Engineer: The target is a protein from a Nocardiaceae toxin-antitoxin system, possibly just one domain of it.

Target sequence: MGMPSKGPRTVVTSRVPTDVYEILEDWRIAAGVGSVSQYIADVLAMYAGRADLVRELALRKPTY

Starting antibody Fv: VH: EVKLVESGGGLVKPGGSLKLSCAASGFTLENEFMSWVRQTPEKRLEWVVSIFQFDNTVYLDSVKGRFTVSRDNARNILYLQMTSLRSEDTAMYFCARSDYGSRDKHRYMDVWGAGTSVTVSS VL: DVLMTQTPLSLPVSLGDQASISCRSSQTLLNDVGITRLDWFLQKPGQSPKLLIYKASNRASGVPDRFSGSGSGTDFTLKISRVEAEDLGVYYCFQRRQGPYTFGGGTKLEIK

A model of the two together, with the target as the first chain:
Amino acid sequence: MGMPSKGPRTVVTSRVPTDVYEILEDWRIAAGVGSVSQYIADVLAMYAGRADLVRELALRKPTY
Amino acid sequence: EVKLVESGGGLVKPGGSLKLSCAASGFTLENEFMSWVRQTPEKRLEWVVSIFQFDNTVYLDSVKGRFTVSRDNARNILYLQMTSLRSEDTAMYFCARSDYGSRDKHRYMDVWGAGTSVTVSS
Amino acid sequence: DVLMTQTPLSLPVSLGDQASISCRSSQTLLNDVGITRLDWFLQKPGQSPKLLIYKASNRASGVPDRFSGSGSGTDFTLKISRVEAEDLGVYYCFQRRQGPYTFGGGTKLEIK
Repeated sequence: MGMPSKGPRTVVTSRVPTDVYEILEDWRIAAGVGSVSQYIADVLAMYAGRADLVRELALRKPTY
Repeated sequence: EVKLVESGGGLVKPGGSLKLSCAASGFTLENEFMSWVRQTPEKRLEWVVSIFQFDNTVYLDSVKGRFTVSRDNARNILYLQMTSLRSEDTAMYFCARSDYGSRDKHRYMDVWGAGTSVTVSS
Repeated sequence: DVLMTQTPLSLPVSLGDQASISCRSSQTLLNDVGITRLDWFLQKPGQSPKLLIYKASNRASGVPDRFSGSGSGTDFTLKISRVEAEDLGVYYCFQRRQGPYTFGGGTKLEIK
């Protein structure tokens, strides 16, 4: 029913190349995330060192 | 010139294993968008798995846990490890590449190999 | 899963006829930025599939202009204005809007 709040959220607007958007679509589908917007939010939370604020993205790191 | 050549197909009993290979030439396989697609004896096409940048993967539900896609970037080969094979896995298996990079056009599975045949029969 | 339904299953034609093939999806294939994630493939006899149309209406490289794709949302059509012998084979629609990615069942274009 209700999920605990993870705090306030702020809209960030950016203009990404369409080819980049299509890649992000493939990546969010592979990760099981419901939208590109949510995928970007989760990736940015991880990048900022706040993995505790991730909502949908499974915490899987690239293998090099 | 871009080319994909599949191999490793054959006859195997139910419950058995096979490892398919897709040798790539004319491009570097690492981080490319690659897929395995199979065609059943009834000529139905079924997407099986895609591997994306950073080795993100998405699988057909019926093969999840049984099939594993991977790549050997040094040898430029894509693999499909198949285990716990069932009769419904009988198909011609194709590998395919998606071209995301040459222009503003995104083309999914624009290059295909000729396929390798897998028969699962007792 | 997104169900892709093609009609007809078989389409007999005479050379020079117009042909029309339908594909319907159980869910919209239009993404949040207005891109339709629907492609068409042609498999000629004895060959692997080849990309024909991408994003519902864009011809792949080398595809003649007698091929056209249209539709959005859940209903899509592939038309061939004048069928030639090289056009014979099985046509498949394909969605990549949601995983698992799925093909239609195919439409065989064949001579009457």

Where is the site?

Analyst: Mainly on the target's helical stretch from T18 to A30. Binder residues are marked HC for heavy chain or LC for light chain, and numbering is sequential along each chain. All structures and outcomes here are model predictions, untested by experiment.

Engineer: The starting design is our baseline. True or false: the variant with LC D32L, V33Q and G99E binds less tightly.

Analyst: True, in the prediction. In the baseline, LC V33 rests against target Y21, while LC D32 grazes Y21 and LC G99 grazes target I29. Polar glutamine may suit that aromatic ring less well, but the variant has no reliable pose to check.

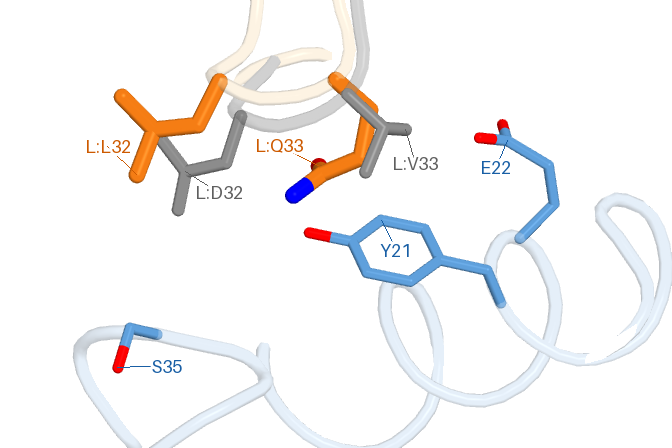
LC V33Q and D32L overlaid on the baseline pose near target Y21, E22 and S35, with old side chains gray, new ones orange and target residues blue. Each close-up shows one of several predicted models, with close polar atoms joined by dashes; the description keeps to bonds found in a majority of the models.

Engineer: Good or bad for binding: HC N56S with LC V33P and R37S?

Analyst: Predicted to be bad. LC R37 forms salt bridges with target E22 and D26, which serine cannot replace. Proline may also distort the loop beside target Y21, whereas HC N56 only brushes target A30. The variant's pose is too uncertain to say more.

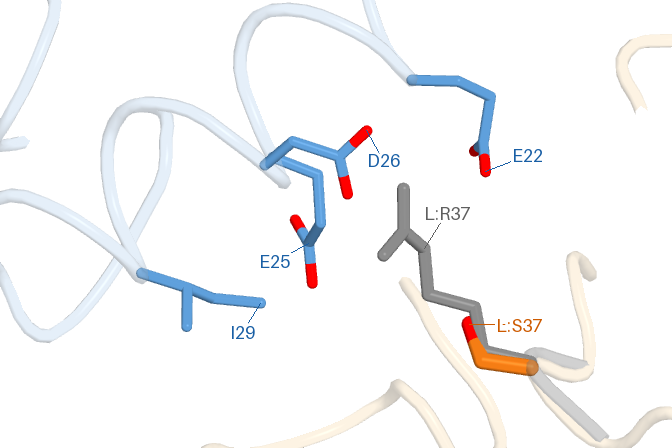
LC R37S overlaid on the baseline pose near target E22, E25, D26 and I29.

Engineer: Does HC V58F with LC Y101F improve binding?

Analyst: No, it is a predicted regression. HC V58 lies against target A30, and LC Y101 against target I29. One mutation adds bulk and the other removes a hydroxyl. Crowding is possible, but no dependable pose emerges.

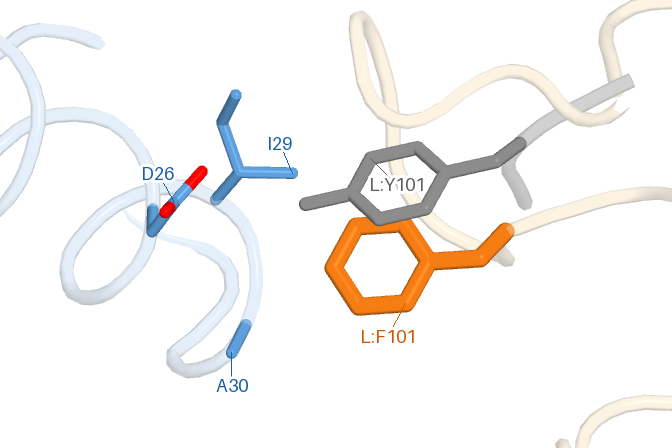
LC Y101F near target D26, I29 and A30.

Engineer: Do HC E32Q, LC V33I and LC Q98E make the binder stick better?

Analyst: Yes, predicted binding improves, and this becomes the baseline. LC 98 goes from skimming target I29 to a salt bridge with target R28, a plausible source of the gain. LC I33 keeps the contact with target Y21 using a larger hydrophobic side chain, and LC N31 gains a hydrogen bond to target E25. HC 32 has no steady contact either way.

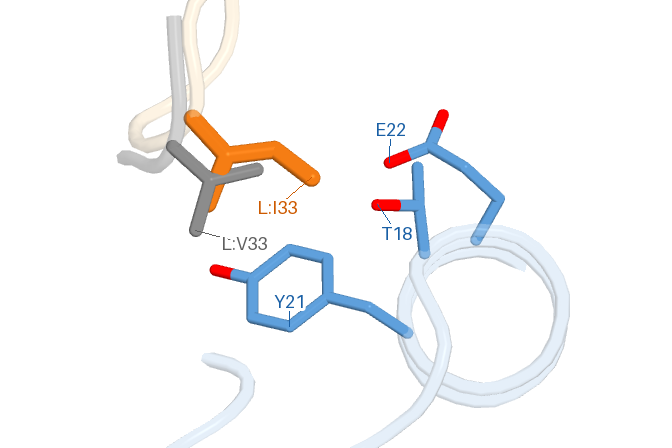
LC V33I near target T18, Y21 and E22.

Engineer: With HC F54W, HC R103K and LC D32G, does the binder become less sticky?

Analyst: Yes, as modelled. HC F54 sits against target P62, but the bulkier tryptophan finds no lasting contact. HC 103 loses its faint touch on target D19, while LC 32 still grazes target Y21. The lost packing may explain the decline.

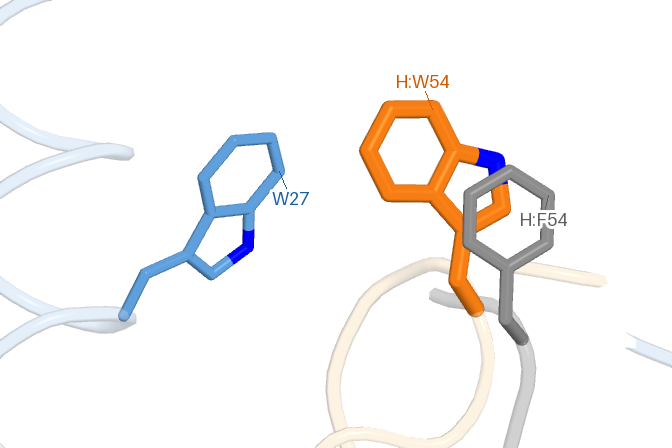
HC F54W near target W27, with the old binder overlaid on the new pose.

Engineer: Is the variant with HC F52S, LC R37A and LC Y101M worth pursuing?

Analyst: No, predicted binding is far worse, with no trustworthy pose. It removes the HC F52 ring from target W27 and A30, the LC R37 charge from target E22 and D26, and the LC Y101 ring from target I29. Any of these losses could matter.

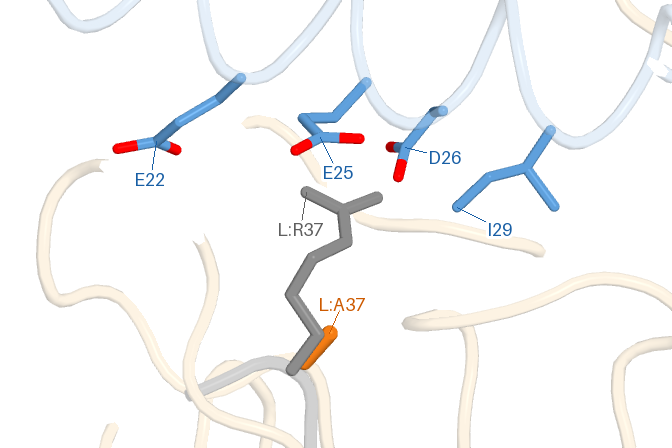
LC R37A near target E22, E25, D26 and I29.

Engineer: True or false: LC R37F with Y101Q binds less tightly than the baseline.

Analyst: True, and the predicted drop is large. Phenylalanine offers bulk but no charge for target E22 and D26, and glutamine is a polar partner for hydrophobic target I29. Both look like mismatches, though the pose is unresolved.

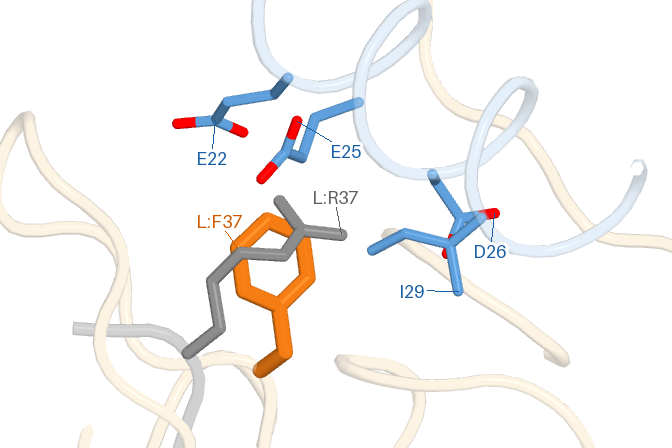
LC R37F near target E22, E25, D26 and I29.

Engineer: Good or bad for binding: HC F54Q, V58L and S102R?

Analyst: Good, by the prediction, so all three carry forward. HC 54 trades target P62 for packing against target W27, and HC Q53 gains a backbone hydrogen bond to W27. Leucine at HC 58 keeps the hydrophobic contact with target A30, while HC 102 has no steady contact before or after. A closer fit around W27 may be the benefit.

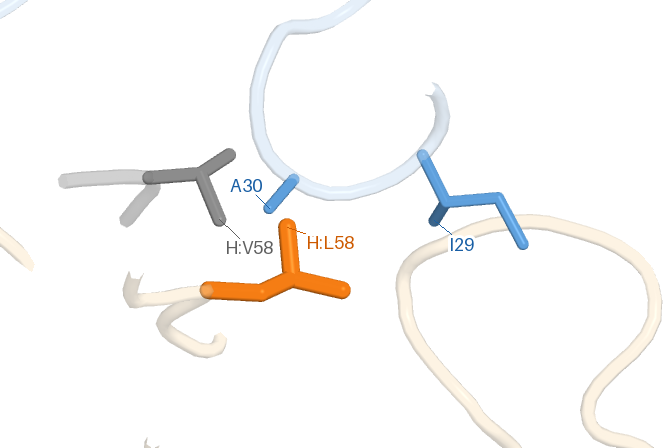
HC V58L near target I29 and A30.

Engineer: Is HC L58E with H106K an improvement?

Analyst: No, predicted binding falls. The pose shifts, with HC E58 making a backbone-to-backbone hydrogen bond to target A30 and touching target G32. HC H106 hydrogen-bonds to target D19 and packs against D19 and E22, whereas lysine only brushes target I23. HC F33 gains packing, apparently too little to offset HC Q53 leaving target W27 and HC F52 leaving target D26.

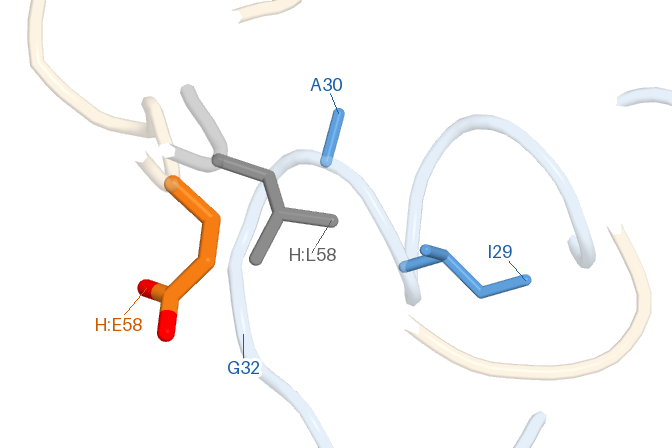
HC L58E near target I29, A30 and G32, with the old binder overlaid on the new pose.

Engineer: Do HC H106F, LC I33V and LC E98Q tighten binding?

Analyst: No, they are expected to weaken it. Neutral LC Q98 loses the salt bridge to target R28, and HC F106 cannot keep histidine's hydrogen bond to target D19. LC V33 still meets target Y21, but the HC Q53 hydrogen bond and HC Q54 packing at target W27 disappear.

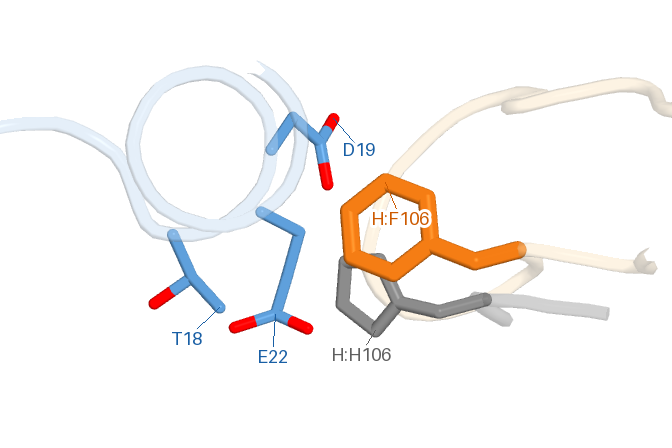
HC H106F near target T18, D19 and E22.

Engineer: Do LC I33V and I35V make the binder less sticky?

Analyst: Yes, in the prediction. The valines still touch target Y21 and E22 respectively, but each is a carbon smaller and may fill the space less well. The same heavy-chain contacts with target W27 vanish, although HC F33 picks up target D26.

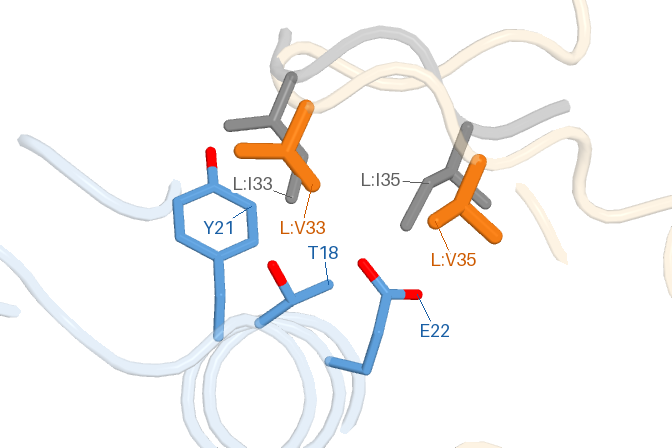
LC I33V and I35V near target T18, Y21 and E22.

Engineer: Is LC R97F with G99V worth pursuing?

Analyst: No, computed binding is much worse, and no convincing pose appears. LC R97 makes a backbone hydrogen bond to target R28 despite their like charges. Phenylalanine removes a positive charge near acidic target E25, and replacing glycine beside target I29 may strain the loop.

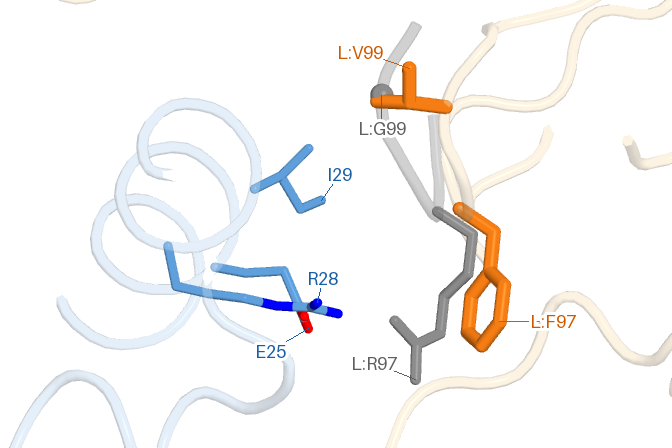
LC R97F and G99V near target E25, R28 and I29.

Engineer: True or false: HC H106N with Y108G binds less tightly.

Analyst: False; it is predicted to bind more tightly and becomes the baseline. HC 106 loses its hydrogen bond to target D19, HC 108 loses one to target D26, and neither replacement has a steady contact. LC N31 also loses its bond to target E22. However, salt bridges form from LC K55 to target E22 and from LC R97 to target E25. Smaller residues may let these charges approach.

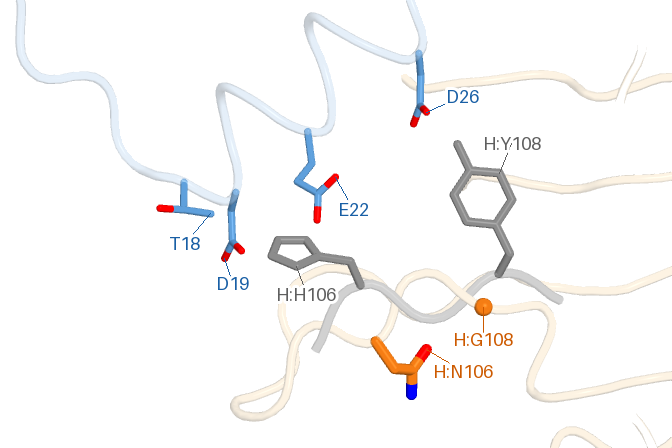
HC H106N and Y108G near target T18, D19, E22 and D26.

Engineer: Good or bad for binding: HC N56I with LC Y101F?

Analyst: Predicted to be good, and both join the baseline. HC 56 still lies against target W27 and LC 101 against target I29, now with more hydrophobic side chains that plausibly suit those partners. HC Q53 loses its packing on W27. LC Y101F also appears in the weaker HC V58F variant, so its effect may depend on its companions.

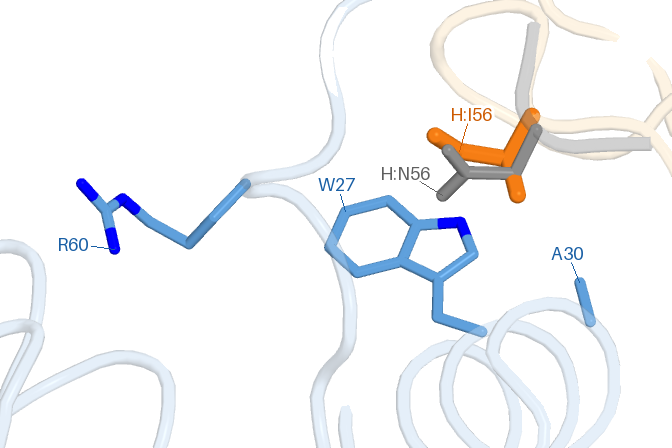
HC N56I near target W27, A30 and R60.

Engineer: Does the HC F52G, T57I and K105R variant improve binding?

Analyst: No, the prediction is a regression. Glycine gives up the packing of HC F52 against target D26 and A30, the likeliest cost, even though HC F33 gains contact with D26. HC 105 slips from packing on target D19 to grazing T18 and D19, and HC 57 remains marginal at target A30.

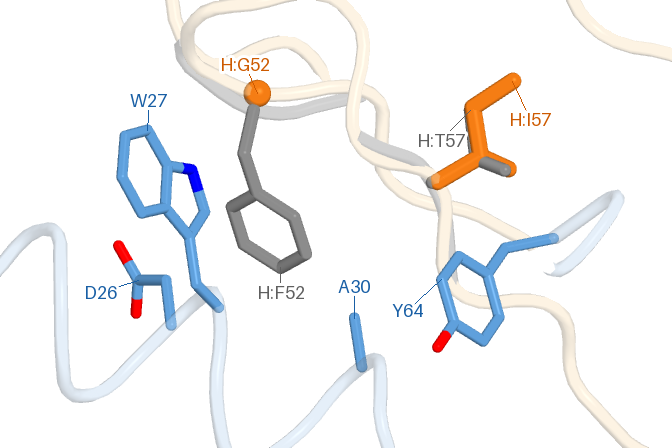
HC F52G and T57I near target D26, W27, A30 and Y64.

Engineer: Do HC L58N, LC T36N and LC A56G make it stick better?

Analyst: No, modelled binding worsens. HC N58 still contacts target A30, but its polar amide may suit that methyl group less than leucine does. Neither light-chain position has a steady contact before or after. HC F52 loses its packing on A30, and LC R37 its hydrogen bond to the target E22 backbone.

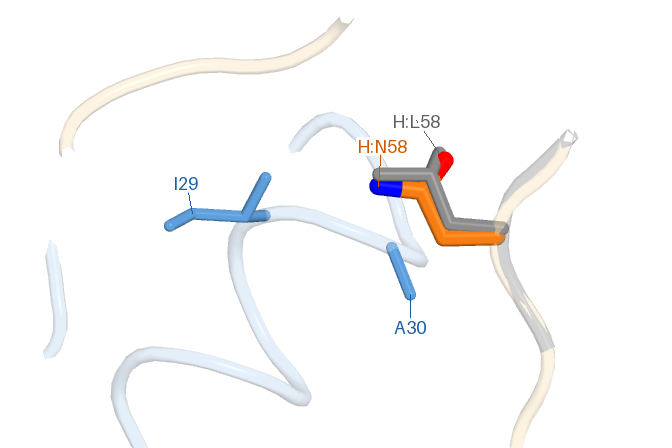
HC L58N near target I29 and A30.

Engineer: Which design comes out best overall?

Analyst: The one reached with HC N56I and LC Y101F. It also carries HC E32Q, F54Q, V58L, S102R, H106N and Y108G, plus LC V33I and Q98E. It is predicted to bind far better than the start, with moderate confidence in its interface.

Final sequences: VH: EVKLVESGGGLVKPGGSLKLSCAASGFTLENQFMSWVRQTPEKRLEWVVSIFQQDITLYLDSVKGRFTVSRDNARNILYLQMTSLRSEDTAMYFCARSDYGRRDKNRGMDVWGAGTSVTVSS VL: DVLMTQTPLSLPVSLGDQASISCRSSQTLLNDIGITRLDWFLQKPGQSPKLLIYKASNRASGVPDRFSGSGSGTDFTLKISRVEAEDLGVYYCFQRREGPFTFGGGTKLEIK

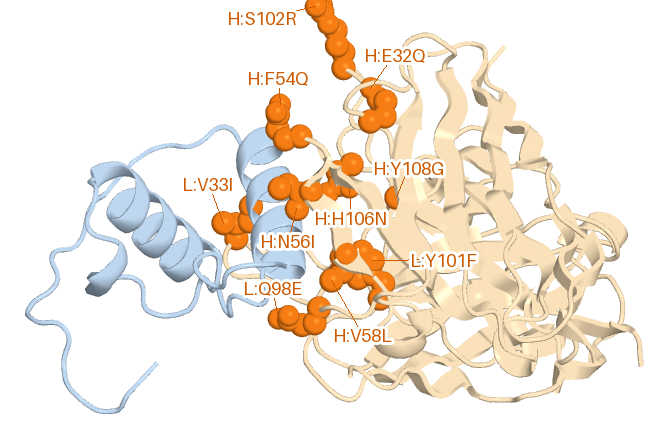
The final complex, with the target pale blue, the binder pale orange and side chains that differ from the start as orange spheres.

Engineer: What does this target want from a binder?

Analyst: No mutation appears alone, so individual roles are inferred. The predictions favor complementary charges on the light chain: LC R37 for target E22 and D26, LC K55 for E22, LC R97 for E25 and LC E98 for R28.

They also favor fitted hydrophobic packing: LC I33 on target Y21, LC I35 against E22, LC F101 on I29, HC F52 and L58 at A30, and HC I56 on W27. HC Q53 and Q54 add a backbone hydrogen bond and packing at W27, and smaller residues appear to suit HC 106 and 108.

They argue against neutralizing LC 37, 97 or 98, removing the ring at HC 52 or LC 101, shrinking LC 33 and 35, or placing polar or aromatic side chains at HC 58.